# Shaping a minibinder for a Marinilabiliaceae phosphatase

An exposed strand edge offers backbone hydrogen bonds, while the helix ends nearby mix oily side chains with polar and charged groups. This site on a Marinilabiliaceae phosphatase asks a 74-residue minibinder to fit both surfaces and make up for the water it displaces. Every structure and outcome here is computed, and none is measured.

Target sequence: MSTLYVTPHPGEIEGAFSTIGGTFITPVSDLKQKLSKIKAYIFDWDGVFNNGSKVGNEGSSFAEPDAMGLNMLKLDYWLRNGKLPHTFIVTGEENKSAQFLAKREHMNAAFYRCKFKVRALERICKENNLQPDEIAFFFDDILDVELARSVGASFQINRNANPLFNQYLEDNKSCDYRTGHQGGNGGVREACELIIGLTGSLPQAIETRIEFTGDYTRYLNDRDHIETVCEPVE

Starting binder: GVIYTKEQLEKAAELAEKAGKIGLKVKLIRAITEVAYGEVTAEEVVKEDFKELTEEFQKEFLEFIKETVKEILQ

Backbone model:
């Protein structure tokens, strides 16, 4: 018996992700429709790839399981579209760890010291010929709500400590999905896996990655030609 | 969920490669899945998701999707 290639129904995905604590603010079928338009993924950093903790002036960290989620999201997109999605980190601080991850993973850019993240969004749209409804954004907290409302799909990485803010987001439909897992502890991984489940094929992405097939070699060649830009934005 | 045999995946890969576009294999599998779930018709999904293909390939993809859905549902 070779590997089974099971593609779950959206209702099965909704059940599985709800069971681990995820919240569909947008009904799963509508979210799937929004995701079909996505060509770019923008990630906030603090509270998204980590728990938001700082160690003095050294900045913040990230978890490798979340980085693997990002890797599989990019591979799955490439398998569906024959090209890499645009991927970005946008952060209000220097965050050298964000710059490191962006370069290691060959993301398009890490824009740092962004006082007003909507300016990064404007630049991303202009330079890459993207419309806001082609962008998915991953955020955790209050200062990102304006950007979260401006894009095609947005994902709150949960903190479990802000129930009134969570209710605000739901009441105002200001994002589409809130993860059950937290920043630095599987939140990004969960969101990436949800997107792959709704729009792609996790079994095919897994098999491509682990067998190191000709497709994976072609993917790496395309990915590794991306030279990551790390710049301040205002 | 829809379970695909290795033969179905190989045939999808062959058709996608014949059409000459990287990324069509997974896109085609997603299309078959959505038709099998009744979310769209085969005609709708080919018209919307494979419109950049030639009319000949759109017909081939349509026939493959319909045939594979029949196999899945029997």
């Amino acid at each position: 018996m070779s590997t089974l290639y099971v593609t779950p129904h959206p209702g099965e995905i909704e059940g599985a992700f709800s069971t681990i604590g995820g919240t569909f603010i947008t009904p799963v079928s509508d979210l799937k429709q929004k995701l079909s338009k996505i060509k770019a993924y923008i990630f906030d950093w603090d509270g998204v790839f980590n728990n938001g903790s700082k160690v003095g002036n050294e900045g913040s960290s990230f978890a490798e399981p979340d980085a693997m989620g990002l890797n599989m999201l990019k591979l799955d997109y490439w398998l569906r579209n024959g090209k890499l999605p645009h991927t970005f980190i946008v952060t209000g601080e220097e965050n050298k760890s964000a710059q490191f991850l962006a370069k290691r993973e060959h993301m398009n850019a890490a824009f740092y010291r962004c006082k007003f993240k909507v300016r990064a969004l404007e630049r991303i749209c202009k330079e890459n010929n993207l419309q806001p409804d082609e962008i998915a954004f991953f955020f955790d907290d209050i200062l990102d709500v304006e950007l979260a409302r401006s894009v095609g799909a947005s994902f709150q990485i949960n903190r479990n400590a802000n129930p009134l803010f969570n209710q605000y987001l739901e009441d105002n439909k200001s994002c589409d999905y809130r993860t059950g897992h937290q920043g630095g502890n599987g939140g990004v991984r969960e969101a990436c896996e949800l997107i792959i489940g709704l729009t792609g094929s996790l079994p095919q992405a897994i098999e491509t990655r682990i067998e190191f097939t000709g497709d994976y070699t072609r993917y790496l060649n395309d990915r590794d030609h991306i030279e990551t830009v790390c710049e301040p934005v205002e | 969920g829809v379970i695909y045999t290795k033969e179905q995946l190989e045939k999808a890969a062959e058709l996608a490669e014949k059409a000459g576009k990287i990324g069509l294999k997974v896109k085609l599998i997603r299309a078959i899945t959505e038709v099998a779930y009744g979310e769209v018709t085969a005609e709708e999904v080919v018209k919307e998701d494979f419109k950049e293909l030639t009319e000949e390939f759109q017909k081939e993809f349509l026939e493959f999707i319909k045939e594979t859905v029949k196999e899945i549902l029997q």

Each round makes replacements in the incumbent, the best binder so far.

## The second helix and the loop before it

Round 1. With Leu24Ile/Arg30Lys in place, predicted binding is far weaker than for the incumbent. Binder Leu24 only grazes target Leu79, but Arg30 hydrogen-bonds to the target backbone at Gly197, Leu198 and Gly200. The variant has no reliable placement. Lysine probably cannot reproduce arginine's spread of hydrogen bonds, although the two replacements are not separated.

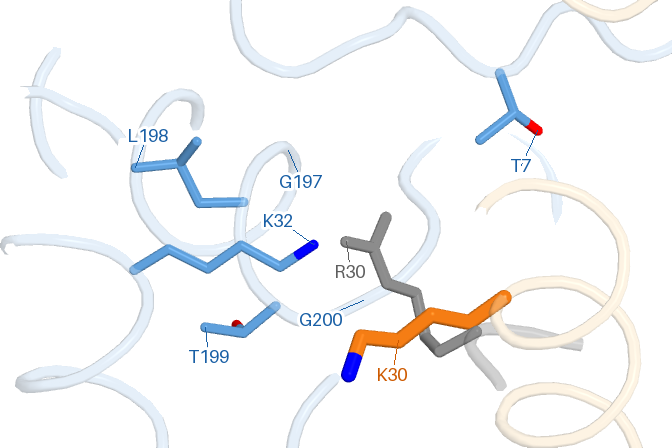
Arg30Lys, with the old side chain gray, the new one orange, and target residues including Lys32 and Gly197 to Gly200 blue. Each close-up shows one of several predicted models, with close polar atoms joined by dashes; some don't hold up in repeat predictions, and the text doesn't count them.

Round 2. Leu24Asn in the binder: likely on par with the incumbent, which stays. A glancing contact with target Leu79 gives way to one with Arg80, and binder Tyr37 leaves target Pro10. Exchanging a hydrocarbon for an amide to so little effect suggests a peripheral position.

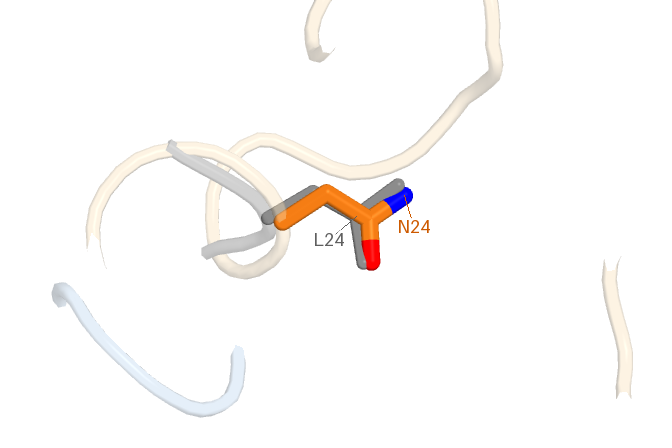
Leu24Asn, with no target residue near enough to draw.

Round 3. Glu34Lys is likely, relative to the incumbent, very detrimental to binding. The glutamate rests against target Lys32 and forms a salt bridge with it. Lysine would turn that attraction into repulsion, which may explain why no dependable complex emerges.

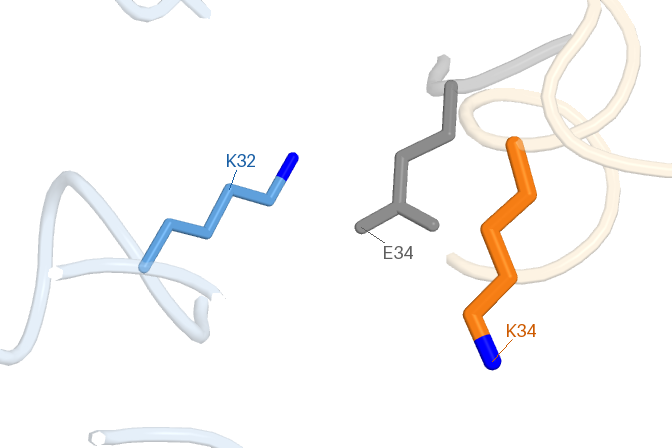
Glu34Lys beside target Lys32.

## The amino-terminal strand and the helices

Round 4. With Val2Tyr/Lys6Glu, modelled binding is far weaker than the incumbent's. Binder Val2 pairs its backbone with target Thr7, while Lys6, in the first helix, skims target Ser2. The new arrangement is uncertain, so the effects of added bulk and reversed charge cannot be told apart.

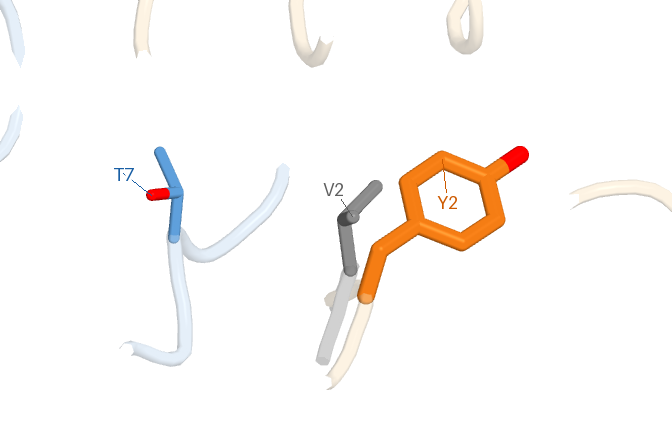
Val2Tyr beside target Thr7.

Round 5. Ile29Leu likely makes a poorer binder than the incumbent. This second-helix isoleucine only brushes target Gln204, yet the leucine variant cannot be placed with confidence. So light a contact does not explain the loss.

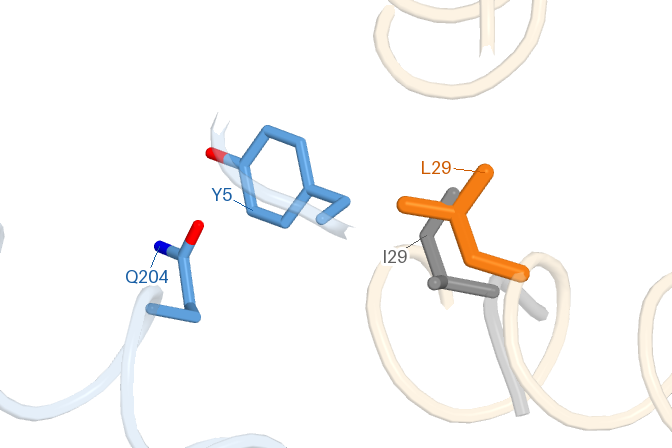
Ile29Leu with target Tyr5 and Gln204.

Round 6. Val26Leu/Glu34Trp is expected to harm binding greatly relative to the incumbent. Binder Val26 nestles among target Leu79, Arg80, Gly200 and Gln204. No trustworthy arrangement results: leucine may crowd that niche, and tryptophan cannot keep the salt bridge to target Lys32. Either could be responsible.

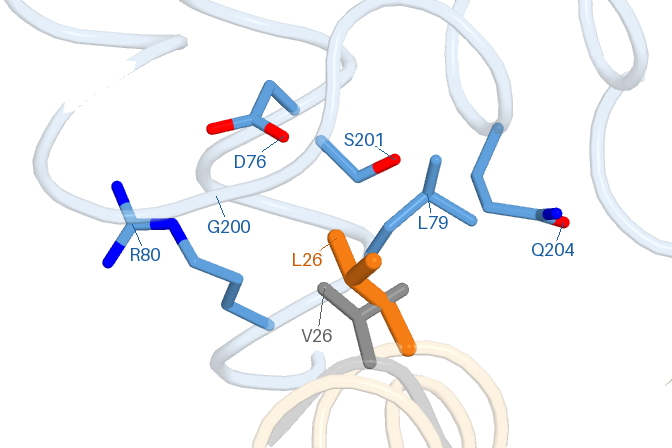
Val26Leu among target residues including Leu79, Arg80, Gly200 and Gln204.

Round 7. With Tyr4Phe in place, predicted binding is stronger than for the incumbent. This strand residue loses its hydroxyl but keeps its backbone hydrogen bond to target Tyr5. Elsewhere, target Gln204 gains a hydrogen bond from binder Lys25 and packing from Ile29, while binder Arg30 and Tyr37 lose contacts with target Gly197 and Pro10, respectively. The less polar ring may let the binder settle differently. Phe4 is carried forward.

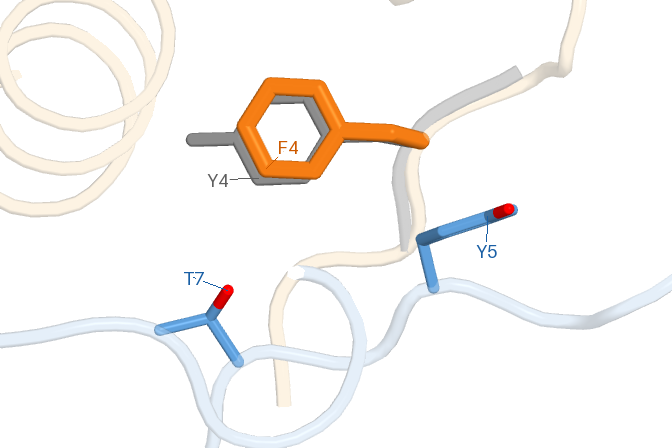
Tyr4Phe with target Tyr5 and Thr7.

Round 8. Val2Pro/Phe4Val: likely a far poorer binder than the incumbent. Both positions pair with the target strand, at Thr7 and Tyr5, and the variant finds no convincing fit. Proline lacks an amide hydrogen and suits strands poorly, while valine removes an aromatic ring, so both may contribute.

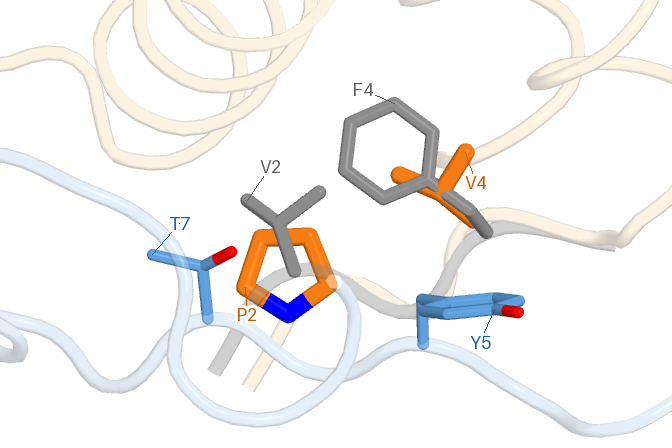
Val2Pro/Phe4Val opposite target Tyr5 and Thr7.

## The loop and the face of the second helix

Round 9. Gly23Asp is likely detrimental to binding, relative to the incumbent. This loop glycine lies lightly along target Trp78 to Gly82; where aspartate would sit is unresolved. The loop may need glycine's small size or unusual backbone freedom.

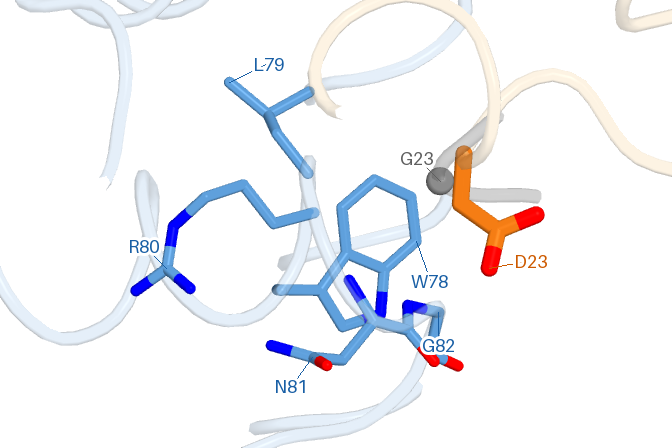
Gly23Asp alongside target Trp78 to Gly82.

Round 10. With Lys27Met/Arg30Met, computed binding falls far below the incumbent's. Binder Lys27 hardly reaches target Arg80, whereas Arg30 hydrogen-bonds to the backbone of target Leu198 and Gly200. Methionine's side chain cannot donate such bonds, a plausible reason for the lack of a settled complex, though Lys27Met may contribute.

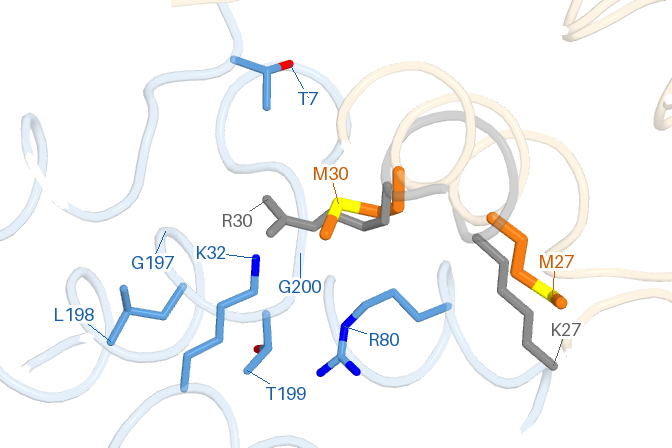
Lys27Met/Arg30Met near target residues including Lys32, Arg80 and Gly197 to Gly200.

Round 11. Thr33Ala/Tyr37His: likely a better binder than the incumbent. Alanine keeps threonine's packing against target Thr7. Histidine still leans on target His9, but gives up tyrosine's contact with Pro8 and its hydrogen bonds to the Thr7 and His9 backbone.

Meanwhile, binder Arg30 regains its bond to target Gly197, binder Glu39 meets target Pro10, and binder Lys25 loses its bond to target Gln204. Smaller side chains may seat the helix better, but neither replacement can take sole credit. Both are carried forward.

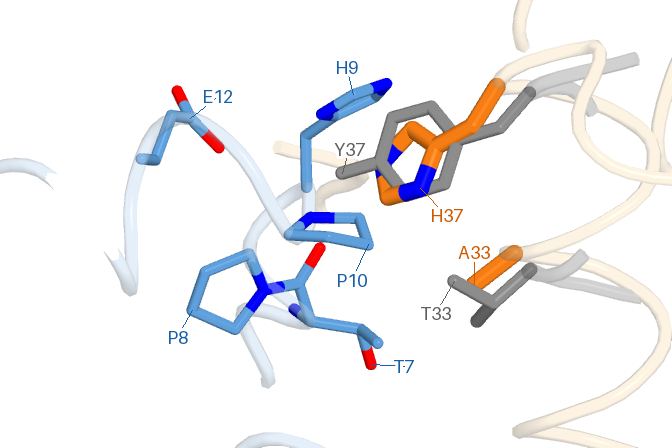
Thr33Ala/Tyr37His with target Thr7 to Pro10 and Glu12.

Round 12. Val2Tyr/Arg30Thr is predicted to be very detrimental compared with the incumbent. Tyrosine preserves valine's backbone bond to target Thr7. Threonine, however, loses arginine's hydrogen bonds and scarcely reaches target Thr199 and Gly200. The contacts point to position 30, without ruling out a cost at position 2.

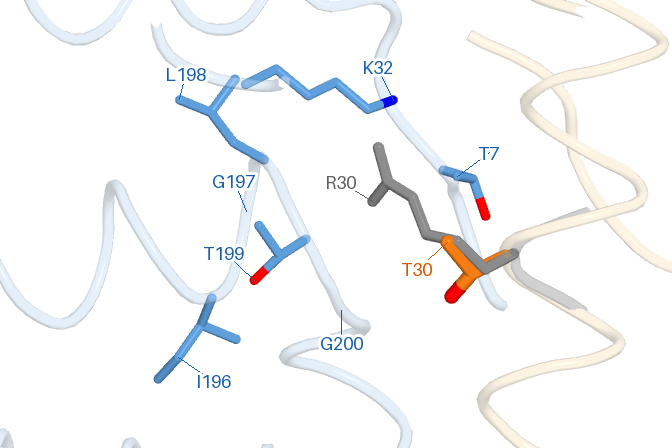
Arg30Thr with target Thr7, Lys32 and Ile196 to Gly200.

Round 13. With Glu34Asp in place, modelled binding is stronger than for the incumbent. The salt bridge to target Lys32 persists, and binder Glu39 now also packs against that lysine. Aspartate carries the same charge on a shorter arm, perhaps leaving more room or losing less freedom on binding. Asp34 is carried forward.

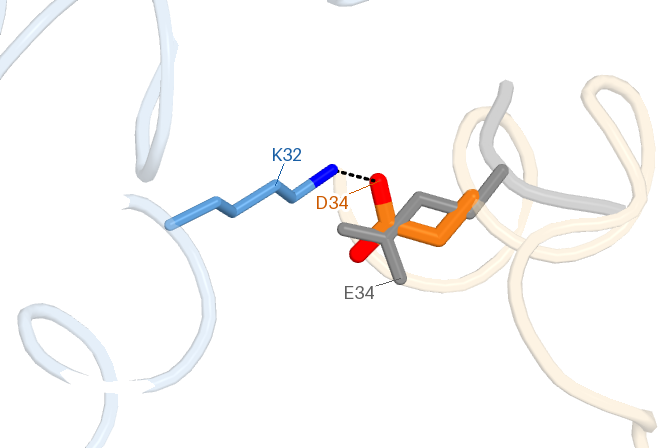
Glu34Asp beside target Lys32.

Round 14. Arg30Phe likely gives a far poorer binder than the incumbent. Arginine both packs against target Thr199 and Gly200 and bonds to the backbone there. Phenylalanine offers bulk without side-chain donors, and its complex is poorly defined, suggesting that bulk alone is insufficient.

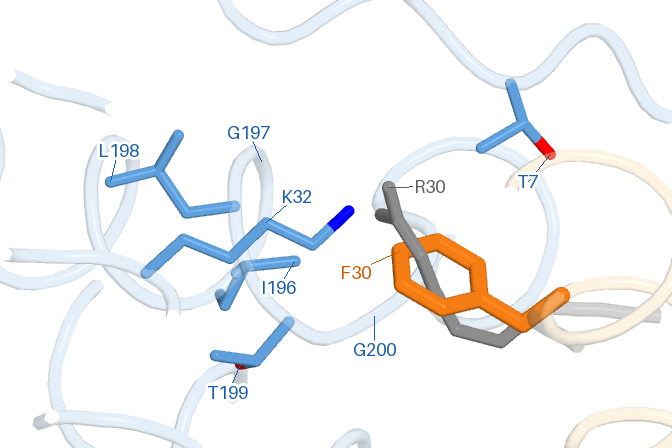
Arg30Phe with target Thr7, Lys32 and Ile196 to Gly200.

Round 15. Gly23Trp is likely to hurt binding relative to the incumbent. Tryptophan presses against target Arg80, Asn81 and Gly82, which glycine only skimmed, but binder Ile22 loses its packing on target Trp78 and Gly82. As with aspartate, adding a side chain may disturb the loop.

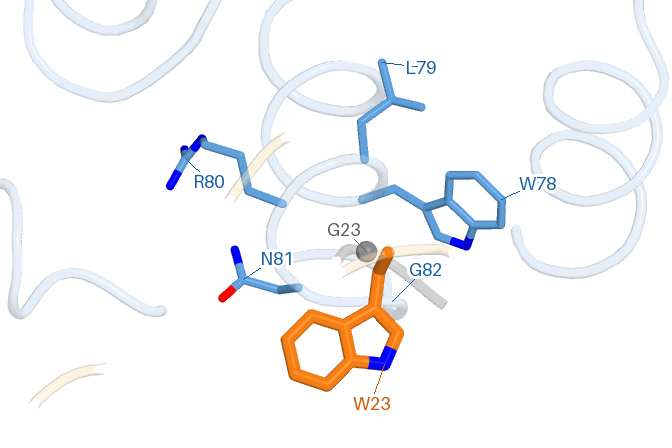
Gly23Trp alongside target Trp78 to Gly82.

Round 16. With Arg30Gln, predicted binding is far weaker than the incumbent's. No credible placement remains. Glutamine can donate hydrogen bonds, but is shorter than arginine and neutral. Taken together, the variants here suggest that the target backbone around Gly197 to Gly200 favors arginine's reach and broad guanidinium group, despite the like charge of target Lys32 nearby.

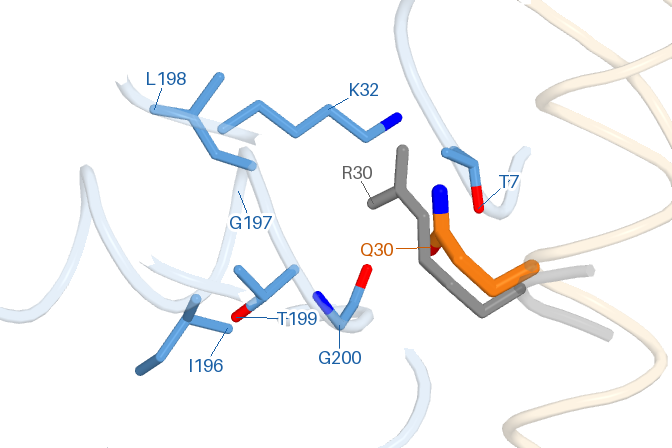
Arg30Gln with target Thr7, Lys32 and Ile196 to Gly200.

## Along the target's strand

Round 17. Phe4Tyr/His37Tyr: likely a poorer binder than the incumbent. Binder Tyr4 keeps the backbone pairing and adds packing on target Tyr5 and Thr7, plus a hydrogen bond to Thr7. Where histidine touched target His9, tyrosine also reaches Pro8 and Pro10 and bonds to the Thr7 and His9 backbone. Binder Ile3 also meets target Leu4.

These added contacts do not explain the loss. Burying hydroxyls may cost more than their bonds repay, which would agree with round 7, but position 37 is never tested alone.

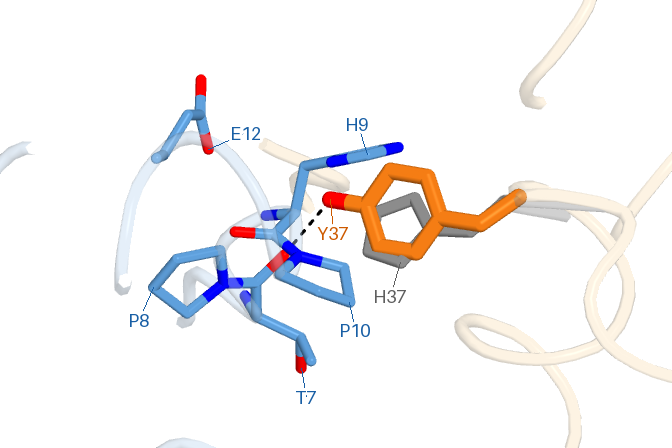
His37Tyr with target Thr7 to Pro10 and Glu12.

## The whole interface

The best design carries Tyr4Phe/Thr33Ala/Glu34Asp/Tyr37His. It is predicted to bind far better than the starting design, with a confidently modelled interface.

Final binder: GVIFTKEQLEKAAELAEKAGKIGLKVKLIRAIADVAHGEVTAEEVVKEDFKELTEEFQKEFLEFIKETVKEILQ

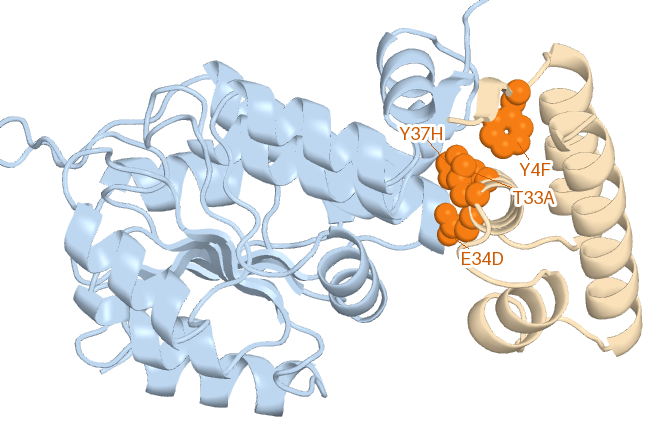
The final complex, with the target pale blue, the binder pale orange and side chains that differ from the start as orange spheres.

The predictions favor a binder with arginine at 30, reaching the backbone at the end of a target helix, and an acid at 34, preferably aspartate, joining Glu39 against target Lys32. They also favor a strand that pairs binder Val2 and Phe4 with target Thr7 and Tyr5, and the compact combination of binder Ala33 and His37. Binder Ile22 and Val26 supply hydrophobic packing around target Trp78 to Arg80.

The binder's position 24 appears tolerant, whereas Gly23 and Ile29 are best kept. The predictions argue against replacing Arg30, reversing the charge at 34 or enlarging residue 23, and they advise caution with proline in the strand. Extra contacts alone do not ensure stronger predicted binding.